User: I want to understand what makes a binder better against this target, a gamma-glutamylcyclotransferase family protein from Salisediminibacterium, possibly just one domain of it. Its sequence: MMNELYVFVYGTLMEGESNHHLLAHAKKTEKRAATNGFLVDTGNGYPALVETGETATYGEVYQIEESDLPSLDQLEGYSGPGNLTNLYERKVQLVKGESGREYAAIVYVFQTDRGMVPIPGNDWRKRQ
The binder is a nanobody, numbered sequentially along its chain. Starting sequence: EVQLVESGGGLVQAGGSLRLSCVASGINVENAALAWYRQPPGNERDWVATIVKKKSLYADSVKGRFTVSRDNAKNTLYLQMNSLEPEDTATYYCWDLLRLIWGQGTLVTVSS

In silico complex, binder last:
Amino acid sequence: MMNELYVFVYGTLMEGESNHHLLAHAKKTEKRAATNGFLVDTGNGYPALVETGETATYGEVYQIEESDLPSLDQLEGYSGPGNLTNLYERKVQLVKGESGREYAAIVYVFQTDRGMVPIPGNDWRKRQ
Amino acid sequence: EVQLVESGGGLVQAGGSLRLSCVASGINVENAALAWYRQPPGNERDWVATIVKKKSLYADSVKGRFTVSRDNAKNTLYLQMNSLEPEDTATYYCWDLLRLIWGQGTLVTVSS
């Protein structure tokens, strides 16, 4: 059974970034897209989207299969809803692609900024 | 345990209306990302509508005719289908996007 499942990525999973290999087989449906939230620098070589707020964070959209989720969950340190050991929480957010298409997409988020430094422009590719 | 149970399908003449229900247990529909899909006889499932937070998205083929909504007190997702056409004939499924849980489906048949 083929489901239309989408993920919004904004950090190391994007094309050209260190973990993109986990999505190498997936179809990129938006090379540039935005979702609500703001981006912080974790200080560990990767960003986090803080899910609150009304600013836009930029990234990419990929169409995935349900079978792709375990590897993404493992990368993001997600072990199920409400697990206190989770690094990121897996959520669904509205994402608007540059094409004008809107998605209900899977996103890995922080619930708070945890005192981390905002990334100006909310775009990991422009962090330097 | 999360369960989704659809109902409200049946036979209706073209131009008619139906309201489908998806009663949820194990989750709160208020906070869920939920969708309706349909599977025409002999075809793949097609996306119909999604509701997430306070926003609804619709396939072009149903815009203006179908409306997705929630009743939080009854923990139920609805699909109001108006101006039905024979091509709307399908089994309609409720789907939880985050948990990847499907309901059993409810059959809608639209006669000409």
How does it sit?

Reply: Every pose and outcome we discuss is computed, not measured, so whether any design really binds is unknown. In the starting model, CDR2 and CDR3 cover a strand surface of the target. Binder A33 and L97 rest on target V92. V52, K55 and L57 lie along L94, with L57 also reaching E102 and Y103. L98 covers R90, K91 and V92 and makes a backbone H-bond to R90. L100 sits on L5 and E66, W95 meets N3, and framework R45 meets M1.

User: Take K53E with L97F. K53 has no steady contact, and L97 lies on V92. Is this design predicted to bind less well than the starting one?

Reply: No, it is predicted to bind better, so both substitutions carry forward. E53 now rests on Q93 and L94, and its side chain H-bonds to the backbone of L94. F97 stays on V92. The new H-bond and the larger ring are both plausible contributors, but the pair can't be split.

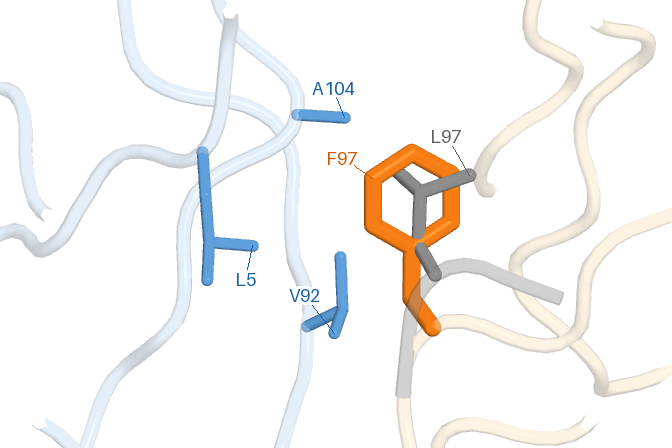
L97F beside target residues L5, V92 and A104, with the old side chain in gray, the new one in orange and the target in blue. Throughout, dashed lines are the polar contacts of just the one model drawn; the text goes by what most predictions agree on, which may be fewer bonds.

User: Next, T50D with L57V. T50 makes only slight contact with A104, while L57 covers E102 and Y103. Would swapping the incumbent for this design improve our predicted hit?

Reply: No, it's a large predicted setback, and the incumbent stays. The model gives no reliable placement, so there are no new contacts to read. A likely reason is that D50 brings a charge toward small, nonpolar A104, while V57 offers less bulk than leucine.

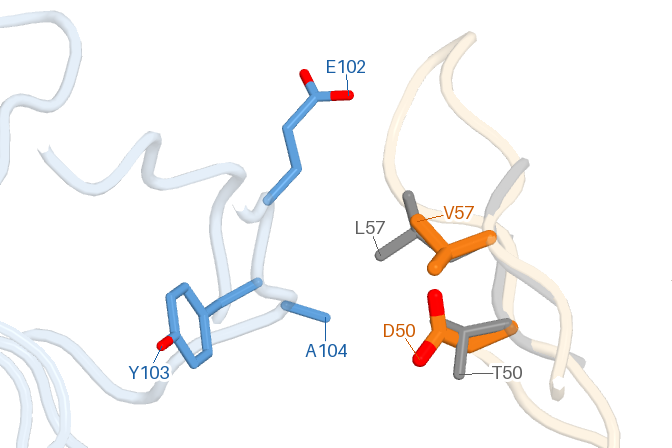
L57V and T50D laid onto the earlier design's pose, near target residues E102, Y103 and A104.

User: What about F97W with L100F? F97 sits on V92, and L100 on E66 and L69. Is this a gain-of-affinity pair, by prediction?

Reply: No, predicted affinity is about the same, so the incumbent is kept. W97 reaches L5, V92 and A104, and F100 touches L5, E66, L69 and I106. Against that, L98 loses its backbone H-bond to R90. The wider aromatic contact may simply be offset by that loss.

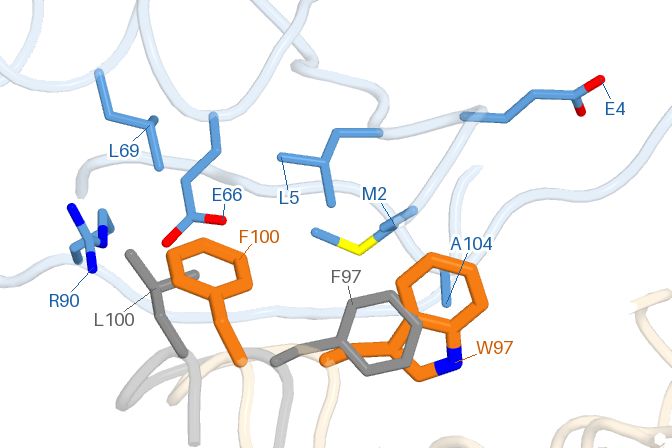
L100F and F97W among target residues M2, E4, L5, E66, L69, R90 and A104.

User: Now A33R with L100S. A33 is against V92, and L100 is still on E66 and L69. Does the model expect this design to bind less well than the incumbent?

Reply: Yes, much less well, and neither substitution is kept. No dependable pose emerges. Arginine is long and charged where a small alanine meets V92, and serine gives up most of leucine's greasy surface. Either could hurt; the result doesn't say which.

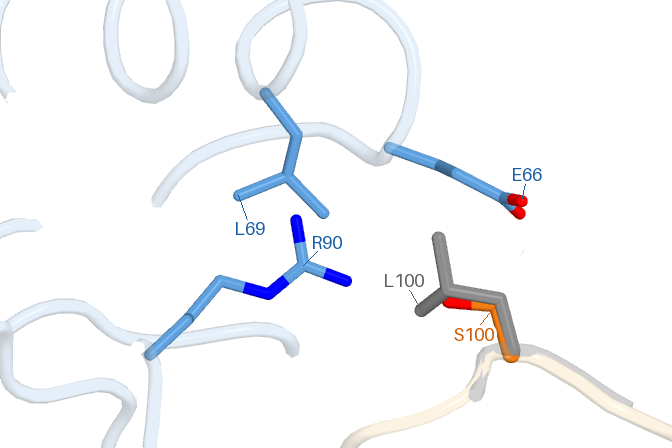
L100S laid onto the earlier design's pose, near target residues E66, L69 and R90.

User: Consider E53N with L100G. E53 lies on Q93 and L94 and H-bonds to the L94 backbone; L100 covers E66 and L69. Would this swap improve the predicted hit?

Reply: No, it's a large setback in the predictions, and the incumbent remains. The pose is again unreliable. Glycine has no side chain to cover L69, and asparagine is shorter than glutamate and uncharged, so both contact points are probably weakened.

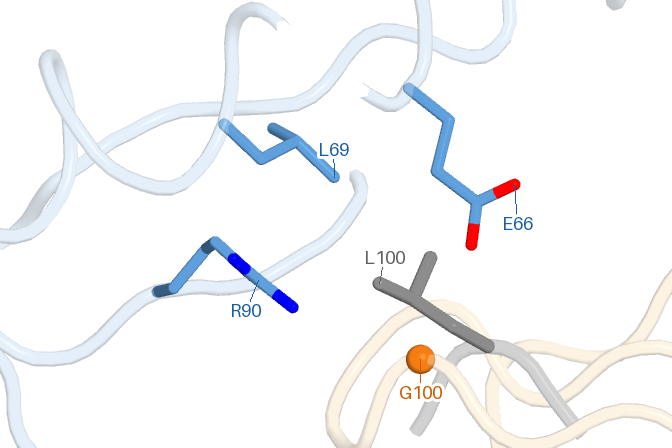
L100G near target residues E66, L69 and R90.

User: How about F97V with L98Y? F97 is on V92. L98 touches R90 and also holds it through a backbone H-bond. Is affinity predicted to rise?

Reply: No, it is predicted to fall, plainly though not drastically, so the incumbent stays. V97 still meets V92, and Y98 keeps the backbone H-bond while spreading over P81, R90 and K91. Extra contact at 98 doesn't rescue the design; the smaller side chain at 97 may be why.

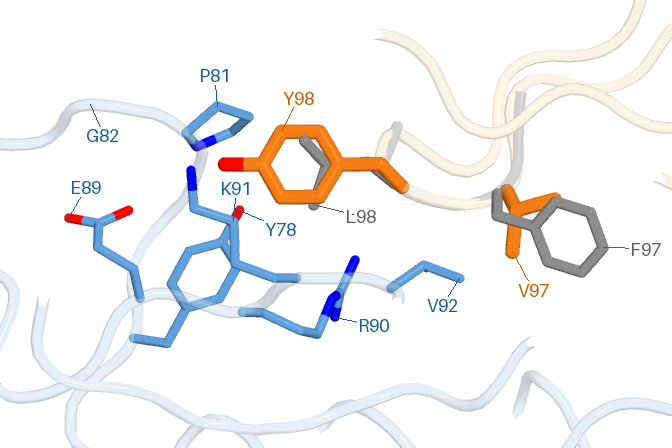
L98Y and F97V among target residues Y78, P81, G82, E89, R90, K91 and V92.

User: Then L57R with L100K. L57 covers E102 and Y103, and L100 covers E66 and L69. Does this design bind less well than the incumbent in the predictions?

Reply: Yes, far less well, and it is dropped. There is no trustworthy pose. Opposite charges lie nearby, E102 for R57 and E66 for K100, yet that doesn't save the pair. Losing two greasy side chains probably costs more than those charges could return.

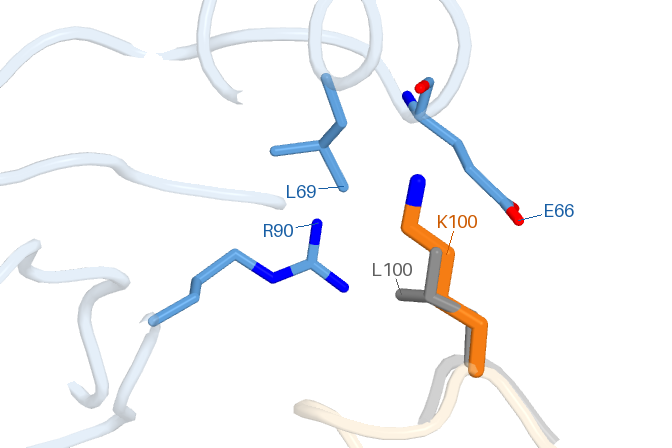
L100K laid onto the earlier design's pose, near target residues E66, L69 and R90.

User: Try S56P with L100I. S56 has no steady contact, and L100 is on E66 and L69. Would this improve our hit, as modelled?

Reply: Yes, a predicted improvement, and both substitutions join the incumbent. P56 still touches nothing steadily, and I100 keeps E66 and L69. The visible gains are in the framework: E44 H-bonds to N3, and R45 pairs with N3 backbone to backbone and rests on M2. Isoleucine preserves the greasy contact, but nothing at either position directly explains the gain.

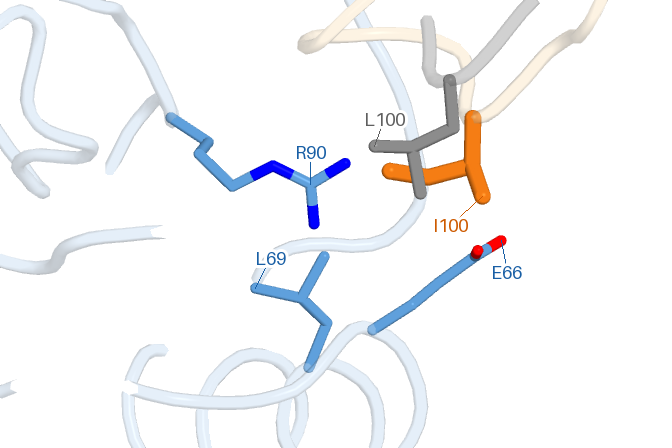
L100I near target residues E66, L69 and R90.

User: Next, L98D with R99N. L98 rests on K91 and makes the backbone H-bond to R90; R99 lies on P81. Is this predicted to be a gain in affinity?

Reply: Yes, predicted affinity improves, and both substitutions are carried forward. D98 keeps the backbone H-bond, N99 only grazes P81, and W95 moves from L5 to E66. Since R90 and K91 are positive, adding a negative charge and removing a positive one nearby may help, though no salt bridge appears.

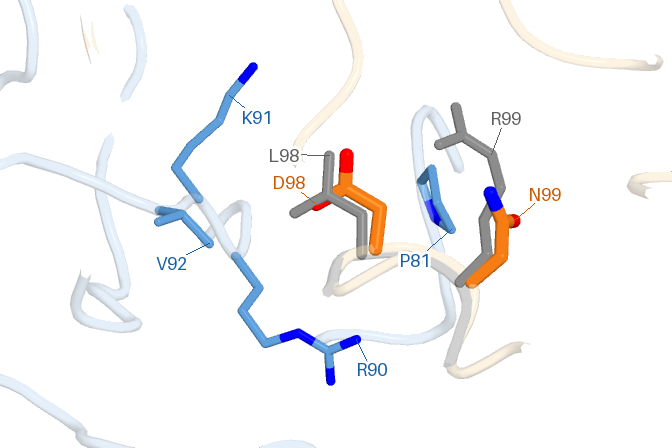
L98D and R99N near target residues P81, R90, K91 and V92.

User: What of T50N with F97Y? T50 sits on A104. F97 now touches L5, V92 and I106, with a backbone H-bond to R90. Is the design expected to bind less well than the incumbent?

Reply: Yes, much less well, so the incumbent holds. The pose can't be relied on. Tyrosine keeps the ring but adds a hydroxyl in a greasy setting, and N50 is larger and more polar than threonine beside A104. Either might be responsible.

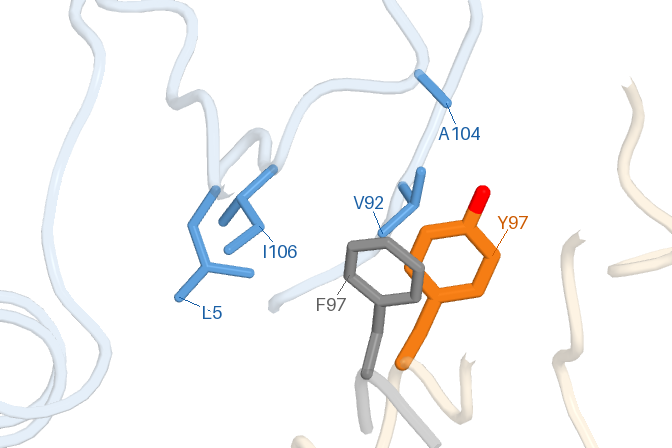
F97Y near target residues L5, V92, A104 and I106.

User: And A33N with E53D? A33 is on V92; E53 rests on L94 and H-bonds to its backbone. Would this swap improve the predicted hit?

Reply: No, a large predicted setback, and the incumbent stays. N33 still meets V92, and D53 keeps the H-bond but loses its packing against L94. Aspartate's shorter side chain fits that loss, but these small changes don't fully explain so steep a drop.

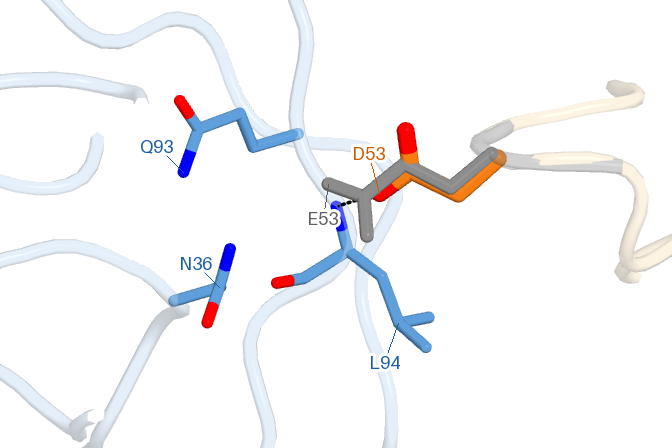
E53D near target residues N36, Q93 and L94.

User: Now L57S with I100F. L57 spans L94, E102, Y103 and A104, and I100 covers E66, L69 and R90. Is this a predicted gain in affinity?

Reply: No, predicted affinity drops sharply, and neither substitution is kept. No firm pose results. Serine is small and polar where leucine covers a broad patch, a likely cost. Phenylalanine at 100 was tolerated earlier alongside F97W, so its share here is unclear.

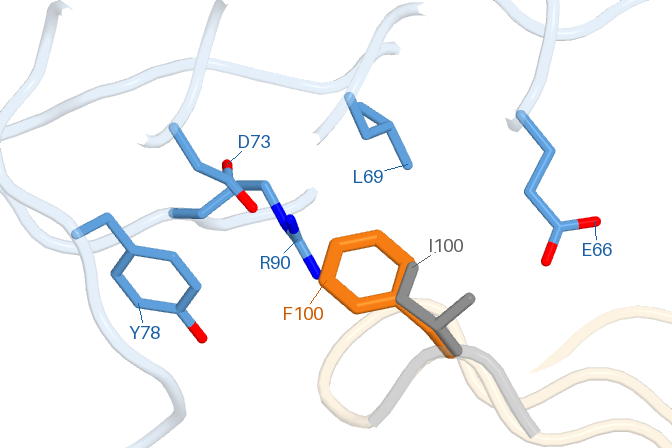
I100F laid onto the earlier design's pose, near target residues E66, L69, D73, Y78 and R90.

User: Consider L57M with F97K. L57 has the same broad contacts, and F97 still sits on L5, V92 and I106 with its backbone H-bond to R90. Does the model rank this design below the incumbent?

Reply: Yes, far below, and the incumbent stays. It has no reliable pose. The probable problem is K97, which puts a positive charge among greasy residues and near R90 and K91. Methionine is a milder change, but this pair can't clear it.

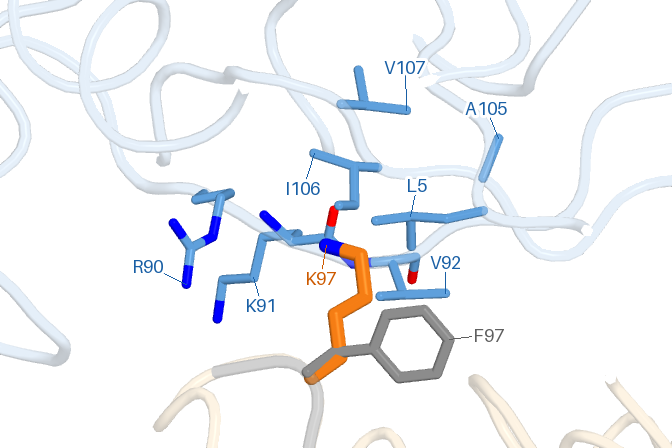
F97K laid onto the earlier design's pose, near target residues L5, R90, K91, V92, A105, I106 and V107.

User: Then K55N with F97M. K55 forms a salt bridge with E102, and F97 is placed as before. Would the predictions call this an improvement?

Reply: No, a setback, plain rather than severe, so the incumbent is kept. N55 rests on L94, without the salt bridge. M97 touches V92 and A104 but loses L5, I106 and the backbone H-bond. D98 gains an H-bond to the V92 backbone, apparently not enough to compensate for the lost charge pair and ring.

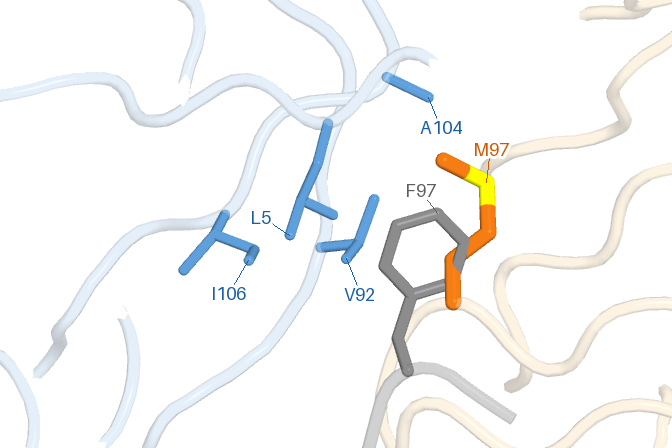
F97M near target residues L5, V92, A104 and I106.

User: W95M with N99I? W95 covers M2 and E66, while N99 only brushes P81. Is this a gain-of-affinity pair, as modelled?

Reply: No, it is predicted to reduce affinity greatly, and the incumbent remains. I99 rests on P81, but M95 has only a faint touch on L5. The framework shifts too: E44 loses its H-bond to N3, and D46 comes near the like-charged E4. Losing tryptophan's large surface is a plausible cause.

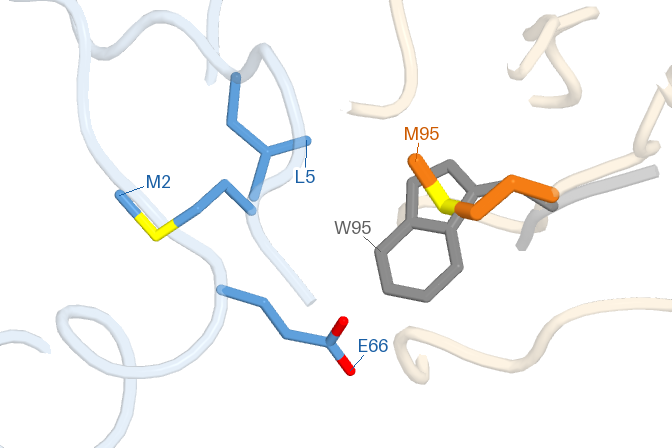
W95M near target residues M2, L5 and E66.

User: And A33D with L57R? A33 is on V92, and L57 covers L94, E102, Y103 and A104. Is it predicted to bind less well than the incumbent?

Reply: Yes, much less well, and it is not adopted. Again the model finds no dependable pose. Both substitutions put charge where nonpolar side chains sit, a likely penalty that the pair can't apportion.

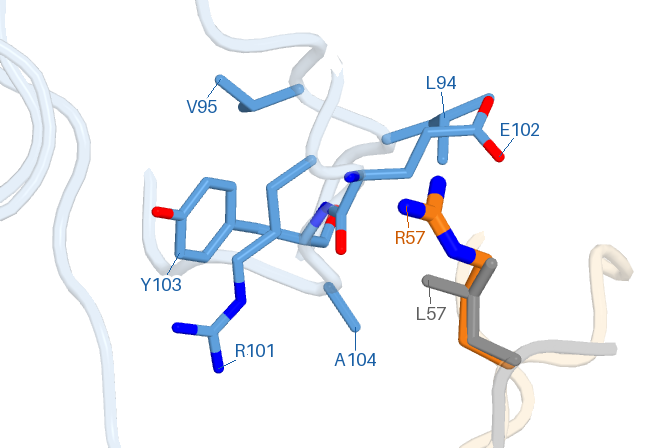
L57R laid onto the earlier design's pose, near target residues L94, V95, R101, E102, Y103 and A104.

User: So which design ends up on top?

Reply: The one carrying K53E, L97F, S56P, L100I, L98D and R99N, predicted to be far better than the start. Its sequence: EVQLVESGGGLVQAGGSLRLSCVASGINVENAALAWYRQPPGNERDWVATIVEKKPLYADSVKGRFTVSRDNAKNTLYLQMNSLEPEDTATYYCWDFDNIIWGQGTLVTVSS

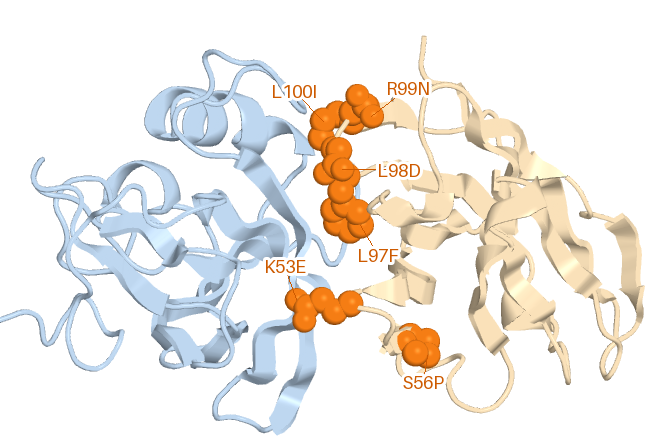
The whole final complex, with the target in pale blue, the binder in pale orange and the side chains that differ from the start as orange spheres.

User: What does this target want from a binder, then?

Reply: The predictions favor a greasy core with well-placed polar contacts around it. Most substitutions came in pairs, so these are leanings, not proofs.

At 97, which faces L5, V92 and I106, they favor a large aromatic: phenylalanine, with tryptophan about equal in one pairing. Valine, methionine, lysine and even tyrosine all appear in losing designs. At 100, over E66 and L69, they favor isoleucine or leucine; serine, glycine and lysine fare badly, and phenylalanine gives mixed results. Keep L57 across L94, E102, Y103 and A104, since every replacement tried sits in a badly losing pair. Keep W95 on M2 and E66.

Position 33 needs something small and uncharged against V92, and alanine is the safest choice. T50, beside A104, is best left alone. At 53, glutamate reaches the L94 backbone and still covers L94; aspartate and asparagine both sit in losing pairs. K55 is worth keeping for its salt bridge with E102.

Near R90 and K91, D98 with N99 is the favored pair, while the backbone H-bond from 98 persists whether the side chain is leucine, tyrosine or aspartate. P56 travels with a gain that its contacts don't explain. The framework also matters: E44, R45 and D46 all bond to N3 in the final model, so leave them be.

Above all, avoid putting charge or small polar groups into the greasy patch, and don't count on a nearby opposite charge to pay for lost greasy contact.